The target is a PilZ domain-containing protein from Myxococcia, possibly one domain of a longer chain. The site spans strands, loops and short helical segments.

Target sequence: MPIRKEKWTLLQVPVTLEASRATHRLASIFVSPGGVFVPGSLVLEAGQPVVVRFAVDGRAIVAHTEVRRALSLDEAAARGVDPSTAGVELRLVRMEGDGSQVLAEHIRKVIMESGGPDG

Starting minibinder, 94 residues: SEEEAARRIVRRLLREGVSAEEILRAIEEELPGLPLSREQKREMAEMALRMMEFIALSLGMDPGRARDEPGAEEFARDSARYIRALILYYRRRQ

Predicted complex (target, then binder):
């Protein structure tokens, strides 16, 4: 298993991504202490601000992010890059309130329940 | 072609069920020209399972029942695209 897959924790919760041109609703995302990863074919441009909203343990999370990079599945295939890295990576800029602590505790709990960071 | 093989794999999985075991079996039987180690086949199957589960969740579907739900065509198409990308990835690692 590629080491990079161990960086992300799957959150299976309703998520909204508020970008300048559209709001995207998702049923899950991948998270880390420093960011968000959305696999798939979302079309976002590097540097674009994105507000990410979801809830964990009944607590609202509002993360202000920006697109760090975007790689389409077609681009990954053409370049021979690991397809699990295809998607949009959002860099955390600022978390509202105590969201960072709330999310970190939830990630820690998910890791403990799964026997490790391996999803 | 990799695209045709990926479609065959997905159609098979929709028929037999989306699981790590069924994906591994499909990789072994549908990709005989791809010389993967047993570990690589297991890795590929796990990556495919995770992505197919994610695609199903993104479409509001249960991957075990995707064949019978609205959006089954989109699920199959997106899953095949990802599996094709995996085939290409492992082929280049030979």
């Amino acid at each position: 298993m590629p080491i990079r897959k161990e960086k992300w924790t799957l959150l299976q919760v309703p998520v909204t991504l508020e970008a300048s041109r559209a709001t995207h609703r998702l049923a899950s995302i991948f998270v880390s202490p420093g960011g968000v990863f959305v696999p798939g074919s979302l079309v976002l441009e590097a540097g674009q601000p994105v507000v990410v909203r979801f809830a964990v343990d009944g607590r609202a999370i509002v993360a202000h992010t920006e697109v760090r990079r975007a790689l389409s599945l077609d681009e990954a295939a053409a370049r021979g890059v690991d397809p699990s890295t295809a998607g949009v990576e959002l860099r955390l800029v600022r978390m509202e309130g105590d969201g960072s602590q709330v999310l970190a505790e939830h990630i820690r709990k998910v890791i403990m329940e799964s026997g490790g960071p391996d999803g | 072609s990799e695209e045709e093989a990926a479609r065959r794999i997905v159609r098979r999985l929709l028929r037999e069920g989306v699981s790590a075991e069924e994906i591994l079996r499909a990789i072994e039987e549908e990709l005989p020209g791809l010389p993967l180690s047993r570990e690589q086949k297991r890795e590929m199957a796990e990556m495919a399972l995770r992505m197919m589960e994610f695609i199903a969740l993104s479409l509001g579907m249960d991957p075990g029942r995707a064949r019978d739900e609205p959006g089954a065509e989109e699920f199959a198409r997106d899953s095949a695209r990802y599996i094709r990308a995996l085939i290409l990835y492992y082929r280049r690692r030979q």

The binder's helix 3 lies against target residues that include F30 and P39, while its helix 4 meets the target between L73 and P83. A structure prediction model produces every structure and binding outcome here; none is measured.

What happens with Y89E, in the binder's helix 4? Predicted binding is greatly reduced. The tyrosine rests against target V81, D82 and P83, whereas the glutamate variant cannot be placed reliably. Losing a broad ring and putting a negative charge beside D82 probably both hurt.

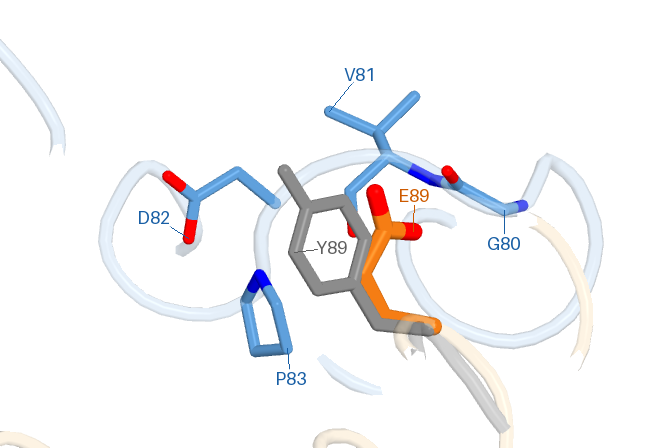
Y89E, overlaid on the earlier pose, is shown by target G80 to P83, with the old side chain gray, the new one orange and target residues blue. In every panel, a dashed line is a polar contact in that particular model; the text follows the consensus of the predictions, so the two can differ.

How does S58Q, in helix 3, fare? It improves predicted binding and becomes the running best. Serine only grazes target A27. Glutamine lies against L26 and A27 and hydrogen-bonds to the backbone of A27 and S28, as well as to the S28 side chain. Its length apparently brings an amide within reach of these polar groups.

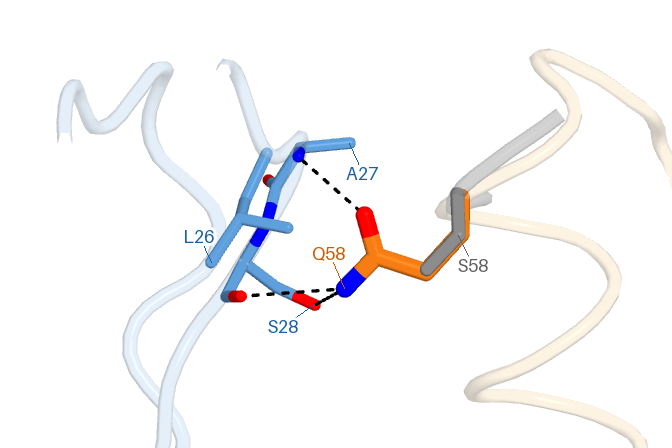
S58Q is shown with target L26, A27 and S28.

What does the neighbouring substitution L57N do? Predicted binding is essentially unchanged, so the running best stands. Leucine touches target Q12, and asparagine keeps that contact while adding a hydrogen bond to it. The new bond may only repay the cost of taking an amide out of water.

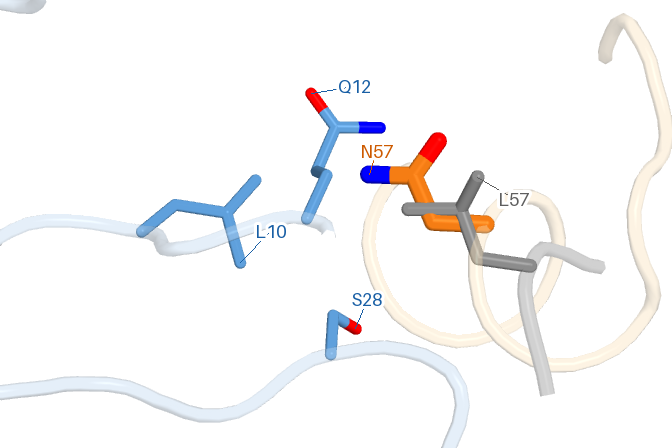
L57N appears beside target L10, Q12 and S28.

And if L57N comes with M51Y, also in helix 3? Predicted binding is improved, and both are carried forward. Methionine touches target P39, while tyrosine covers P39 and G40. Binder N57 now hydrogen-bonds to target S28, whose side chain loses its bond to binder Q58. Since L57N alone makes little difference, the broader ring is the likelier cause, though the two may cooperate.

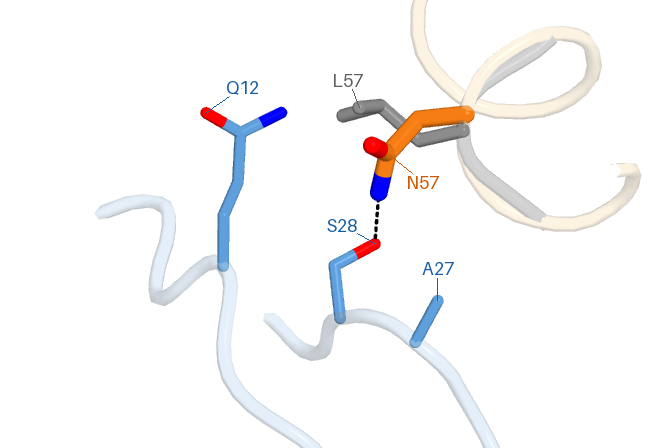
L57N is drawn with target Q12, A27 and S28.

What follows from Q58T together with R81E and R84M in helix 4? Predicted binding is sharply reduced. Threonine loses the glutamine's contact with target L26 and its backbone hydrogen bonds. Binder R81 lies against target L73 and forms a salt bridge with D74, which glutamate would tend to repel. Position 84 gives up only a faint contact with target A77. The first two losses look more serious, but neither is isolated.

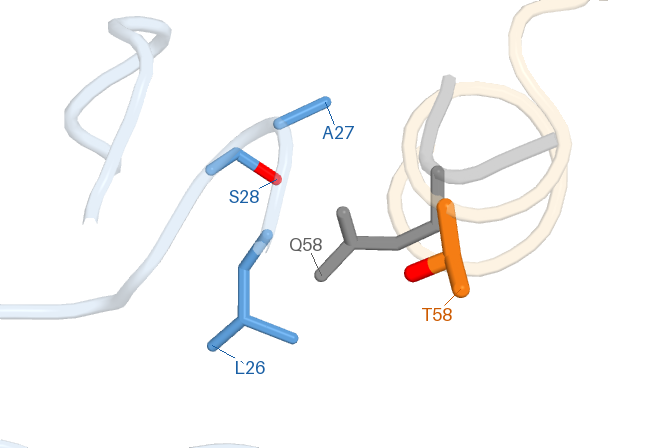
Q58T is shown near target L26, A27 and S28.

How about Q58S, R81N and R92E? This variant greatly reduces predicted binding. Serine lacks the glutamine's hydrogen bonds, and asparagine lacks the salt bridge to target D74. Near the end of helix 4, R92 bonds to the backbone of target R79 and touches G80, while glutamate makes no lasting contact. Polar links vanish at separate places, and any of them could matter.

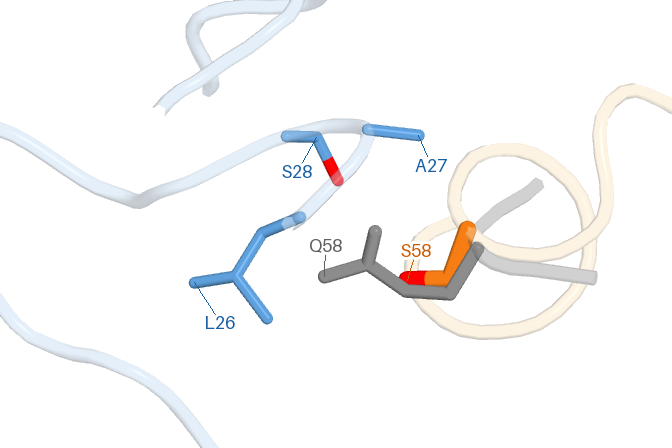
Q58S appears with target L26, A27 and S28.

What do two tryptophans, E43W in helix 3 and L86W in helix 4, bring? They leave predicted binding about unchanged, and neither is kept. W43 merely brushes the target, where glutamate has no stable contact. W86 retains the leucine's contact with target P83 and adds S84, but binder Y82 loses S84. The added bulk seems mostly to redistribute contacts.

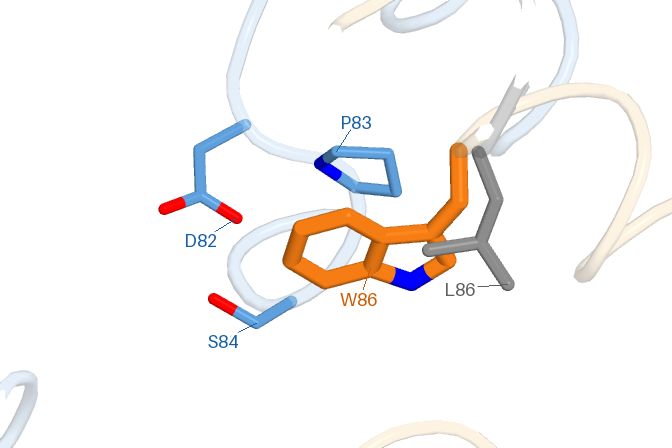
L86W is drawn beside target D82, P83 and S84.

Where do E43I and F54L, both in helix 3, lead? Predicted binding is much reduced. Position 43 has no consistent contact either way. Phenylalanine spans target L10, S28, F30 and P39, whereas leucine reaches only the last two, and binder Q58 loses its bonds to the target backbone. A ring at 54 may help seat this helix, although E43I could share the blame.

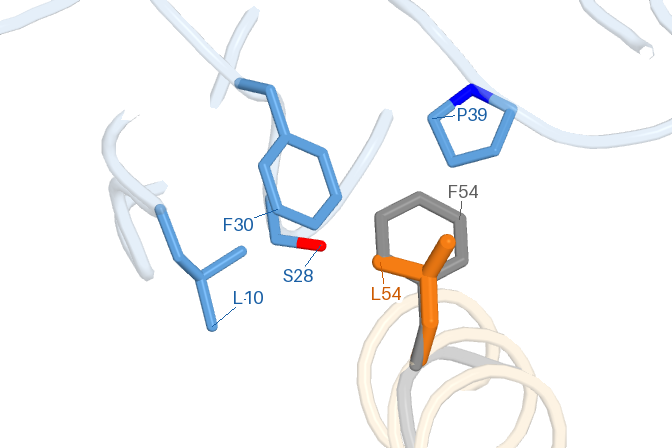
F54L is shown among target L10, S28, F30 and P39.

What is the effect of Y89L? Predicted binding is roughly unchanged, and tyrosine stays in the running best. Leucine still meets target V81 and D82, though it loses P83. Set beside the glutamate result, this suggests that position 89 needs nonpolar surface against the loop, with no strict need for a ring.

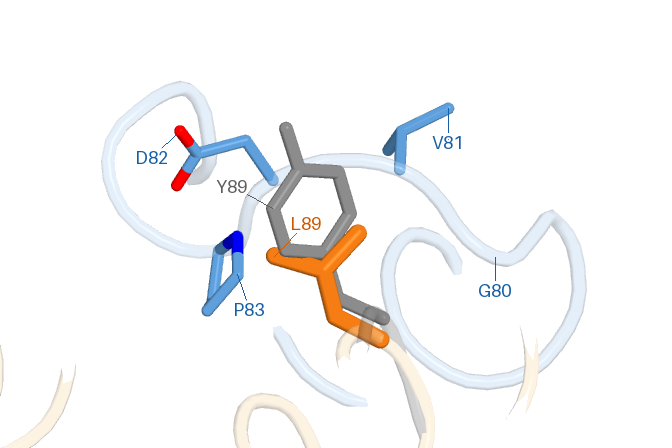
Y89L appears alongside target G80, V81, D82 and P83.

Suppose helix 3 takes E46R and Q58Y: what then? Predicted binding is strongly reduced. Neither residue at 46 holds a target contact. Tyrosine at 58 lies against target H24, L26 and L42, but the backbone bonds to A27 and S28 disappear, as does the bond from binder N57 to S28. Extra packing seems a poor exchange for those hydrogen bonds.

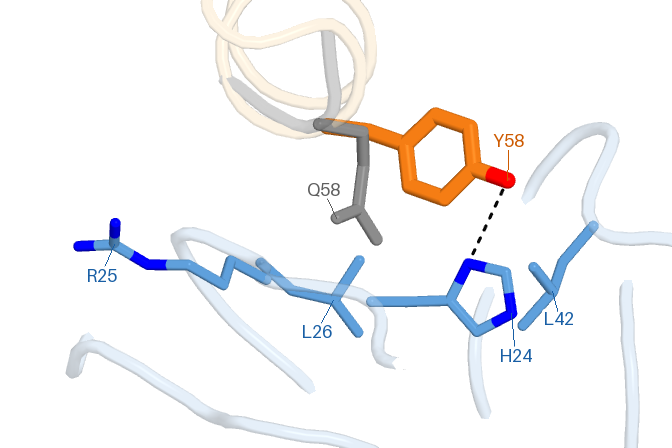
Q58Y is shown with target H24, R25, L26 and L42, the old binder overlaid on the new pose.

How do E4R, F54Y and D78E fare together? Predicted binding is improved, and all three enter the running best. Position 4, in helix 1, makes no regular target contact. Y54 keeps the phenylalanine's contacts with target F30 and P39 but drops L10 and S28. In helix 4, aspartate at 78 only skims target S41 and L73, while the longer glutamate hydrogen-bonds to S41. Binder Y51 also gains target L73, and binder Q58 regains its bond to the target's S28 side chain. The new bonds are a plausible explanation, but no single substitution can be credited.

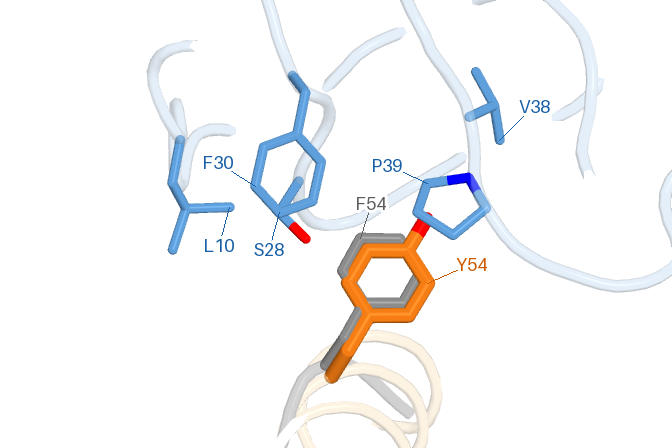
F54Y is drawn with target L10, S28, F30, V38 and P39.

What does Y54R do on its own? It greatly reduces predicted binding. Arginine still touches target F30 and P39, yet its neighbours suffer: binder Y51 loses target L73, binder N57 its bond to S28, and binder Q58 its bond to the A27 backbone. A flexible, charged chain probably seats the helix less well than a ring on this nonpolar patch.

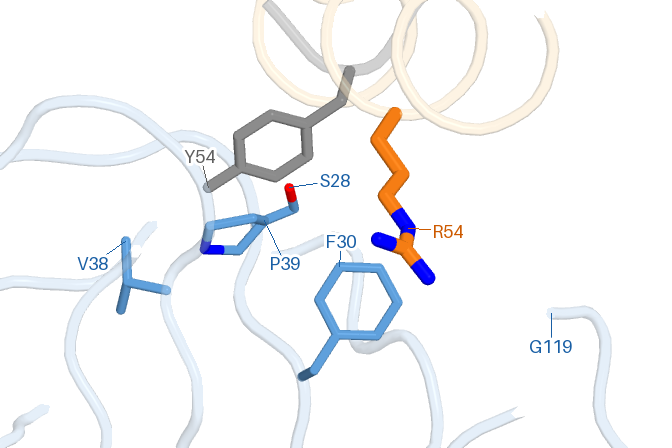
Y54R appears near target S28, F30, V38 and P39.

What comes of Y82R with L86Y, a turn apart in helix 4? Predicted binding is heavily reduced. Binder Y82 covers target L73, P83 and S84; arginine keeps L73 but exchanges the rest for a bond to the P83 backbone. Y86 touches target P83, as leucine does, and adds a bond to S84. The binder shifts, and its Y51 leaves target G40 and L73 for P39. The new hydrogen bonds apparently cannot offset the disturbed packing.

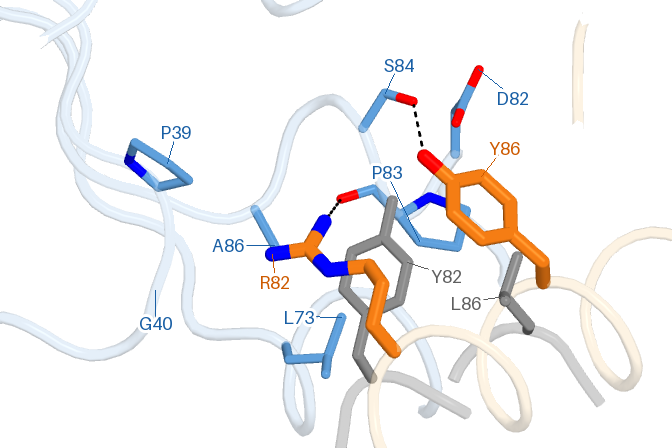
Y82R and L86Y are shown with target residues including P39, G40, L73, P83 and S84.

How does the design respond to Y51F, R81Y and A85P? Predicted binding is greatly reduced, and no dependable pose emerges. In the running best, Y51 meets target G40 and L73, R81 pairs with target D74, and A85 fits against target A77 and P83. Proline may distort helix 4, and tyrosine cannot form the salt bridge, but without a pose the contacts cannot settle the cause.

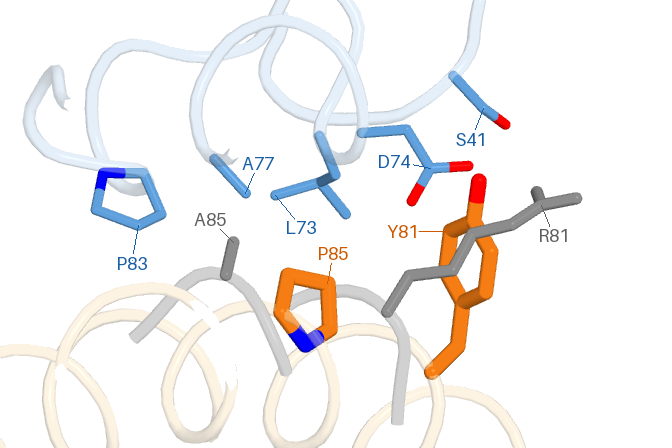
A85P and R81Y are drawn with target S41, L73, D74, A77 and P83.

What about A6V, in helix 1, with E78Y? The pair sharply reduces predicted binding. Position 6 has no persistent target contact before or after. Tyrosine at 78 loses the hydrogen bond to target S41 and finds no replacement, while binder Y51 loses target G40 and L73. This points toward position 78, though valine could have an effect within the binder.

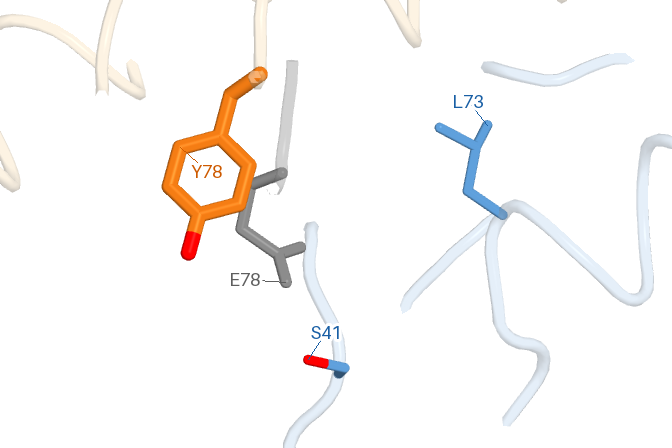
E78Y appears beside target S41 and L73.

And what of R50Y with Q58N, both in helix 3? Predicted binding is reduced, though less drastically. Position 50 trades target M1 for F30. Asparagine preserves the glutamine's hydrogen bonds to target A27 and S28 but no longer reaches L26. Keeping those bonds may limit the damage, and either substitution could cause the decline.

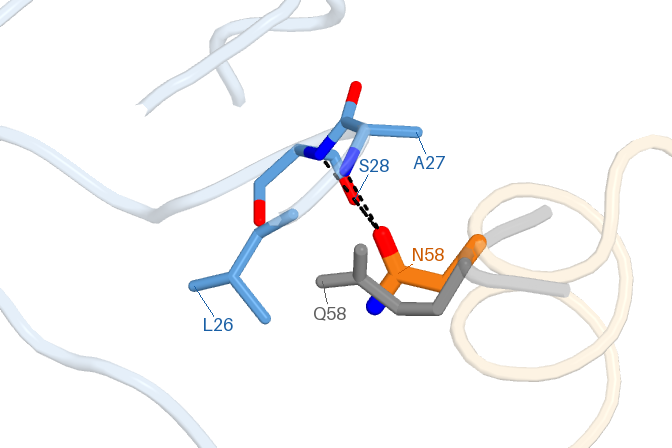
Q58N is shown with target L26, A27 and S28.

What happens with Y82E alone? Predicted binding is greatly reduced. Tyrosine lies across target L73, P83 and S84, whereas with glutamate the binder's placement becomes uncertain. A smaller, charged side chain presumably suits this largely nonpolar surface poorly, in keeping with the variant carrying arginine here.

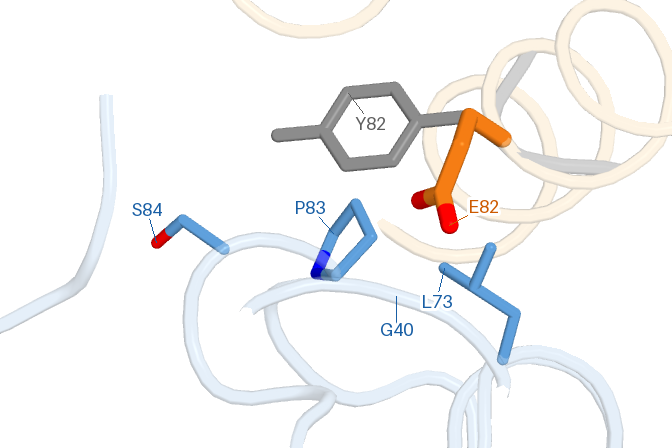
Y82E, overlaid on the earlier pose, is drawn with target G40, L73, P83 and S84.

The best design overall carries E4R, M51Y, F54Y, L57N, S58Q and D78E. Its predicted binding is greatly improved over the start, and its interface is modelled with confidence.

Final sequence: SEERAARRIVRRLLREGVSAEEILRAIEEELPGLPLSREQKREMAEMALRYMEYIANQLGMDPGRARDEPGAEEFARESARYIRALILYYRRRQ

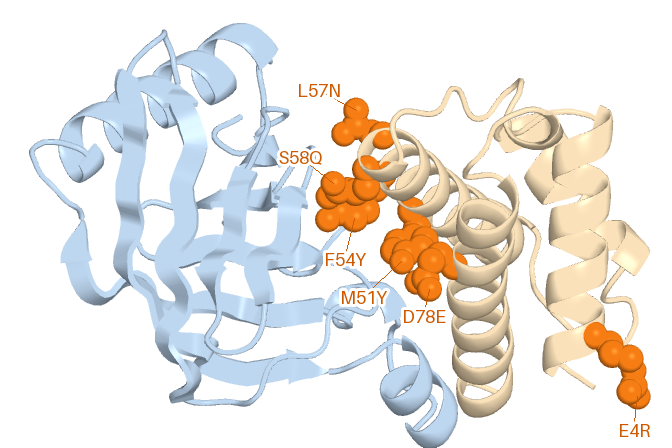
The whole final complex shows the target in pale blue and the binder in pale orange, with side chains that differ from the start as orange spheres.

So what does this target want from a binder? On helix 3, the predictions favor tyrosine at 51 against target G40 and L73, an aromatic ring at 54 over F30 and P39, and glutamine at 58 to reach both L26 and the backbone of A27 and S28. Position 57 accepts leucine or asparagine.

On helix 4, they favor tyrosine at 82 across target L73, P83 and S84, and tyrosine or leucine at 89 against V81 and D82. Around these, the best design has glutamate at 78 for target S41, arginine at 81 for D74, a small alanine at 85 against A77 and P83, and arginine at 92 for the R79 backbone, though none of these is tested alone. The predictions argue against charge at 54 or 82, glutamate at 89, side chains at 58 that give up the backbone hydrogen bonds and, less certainly, proline within helix 4.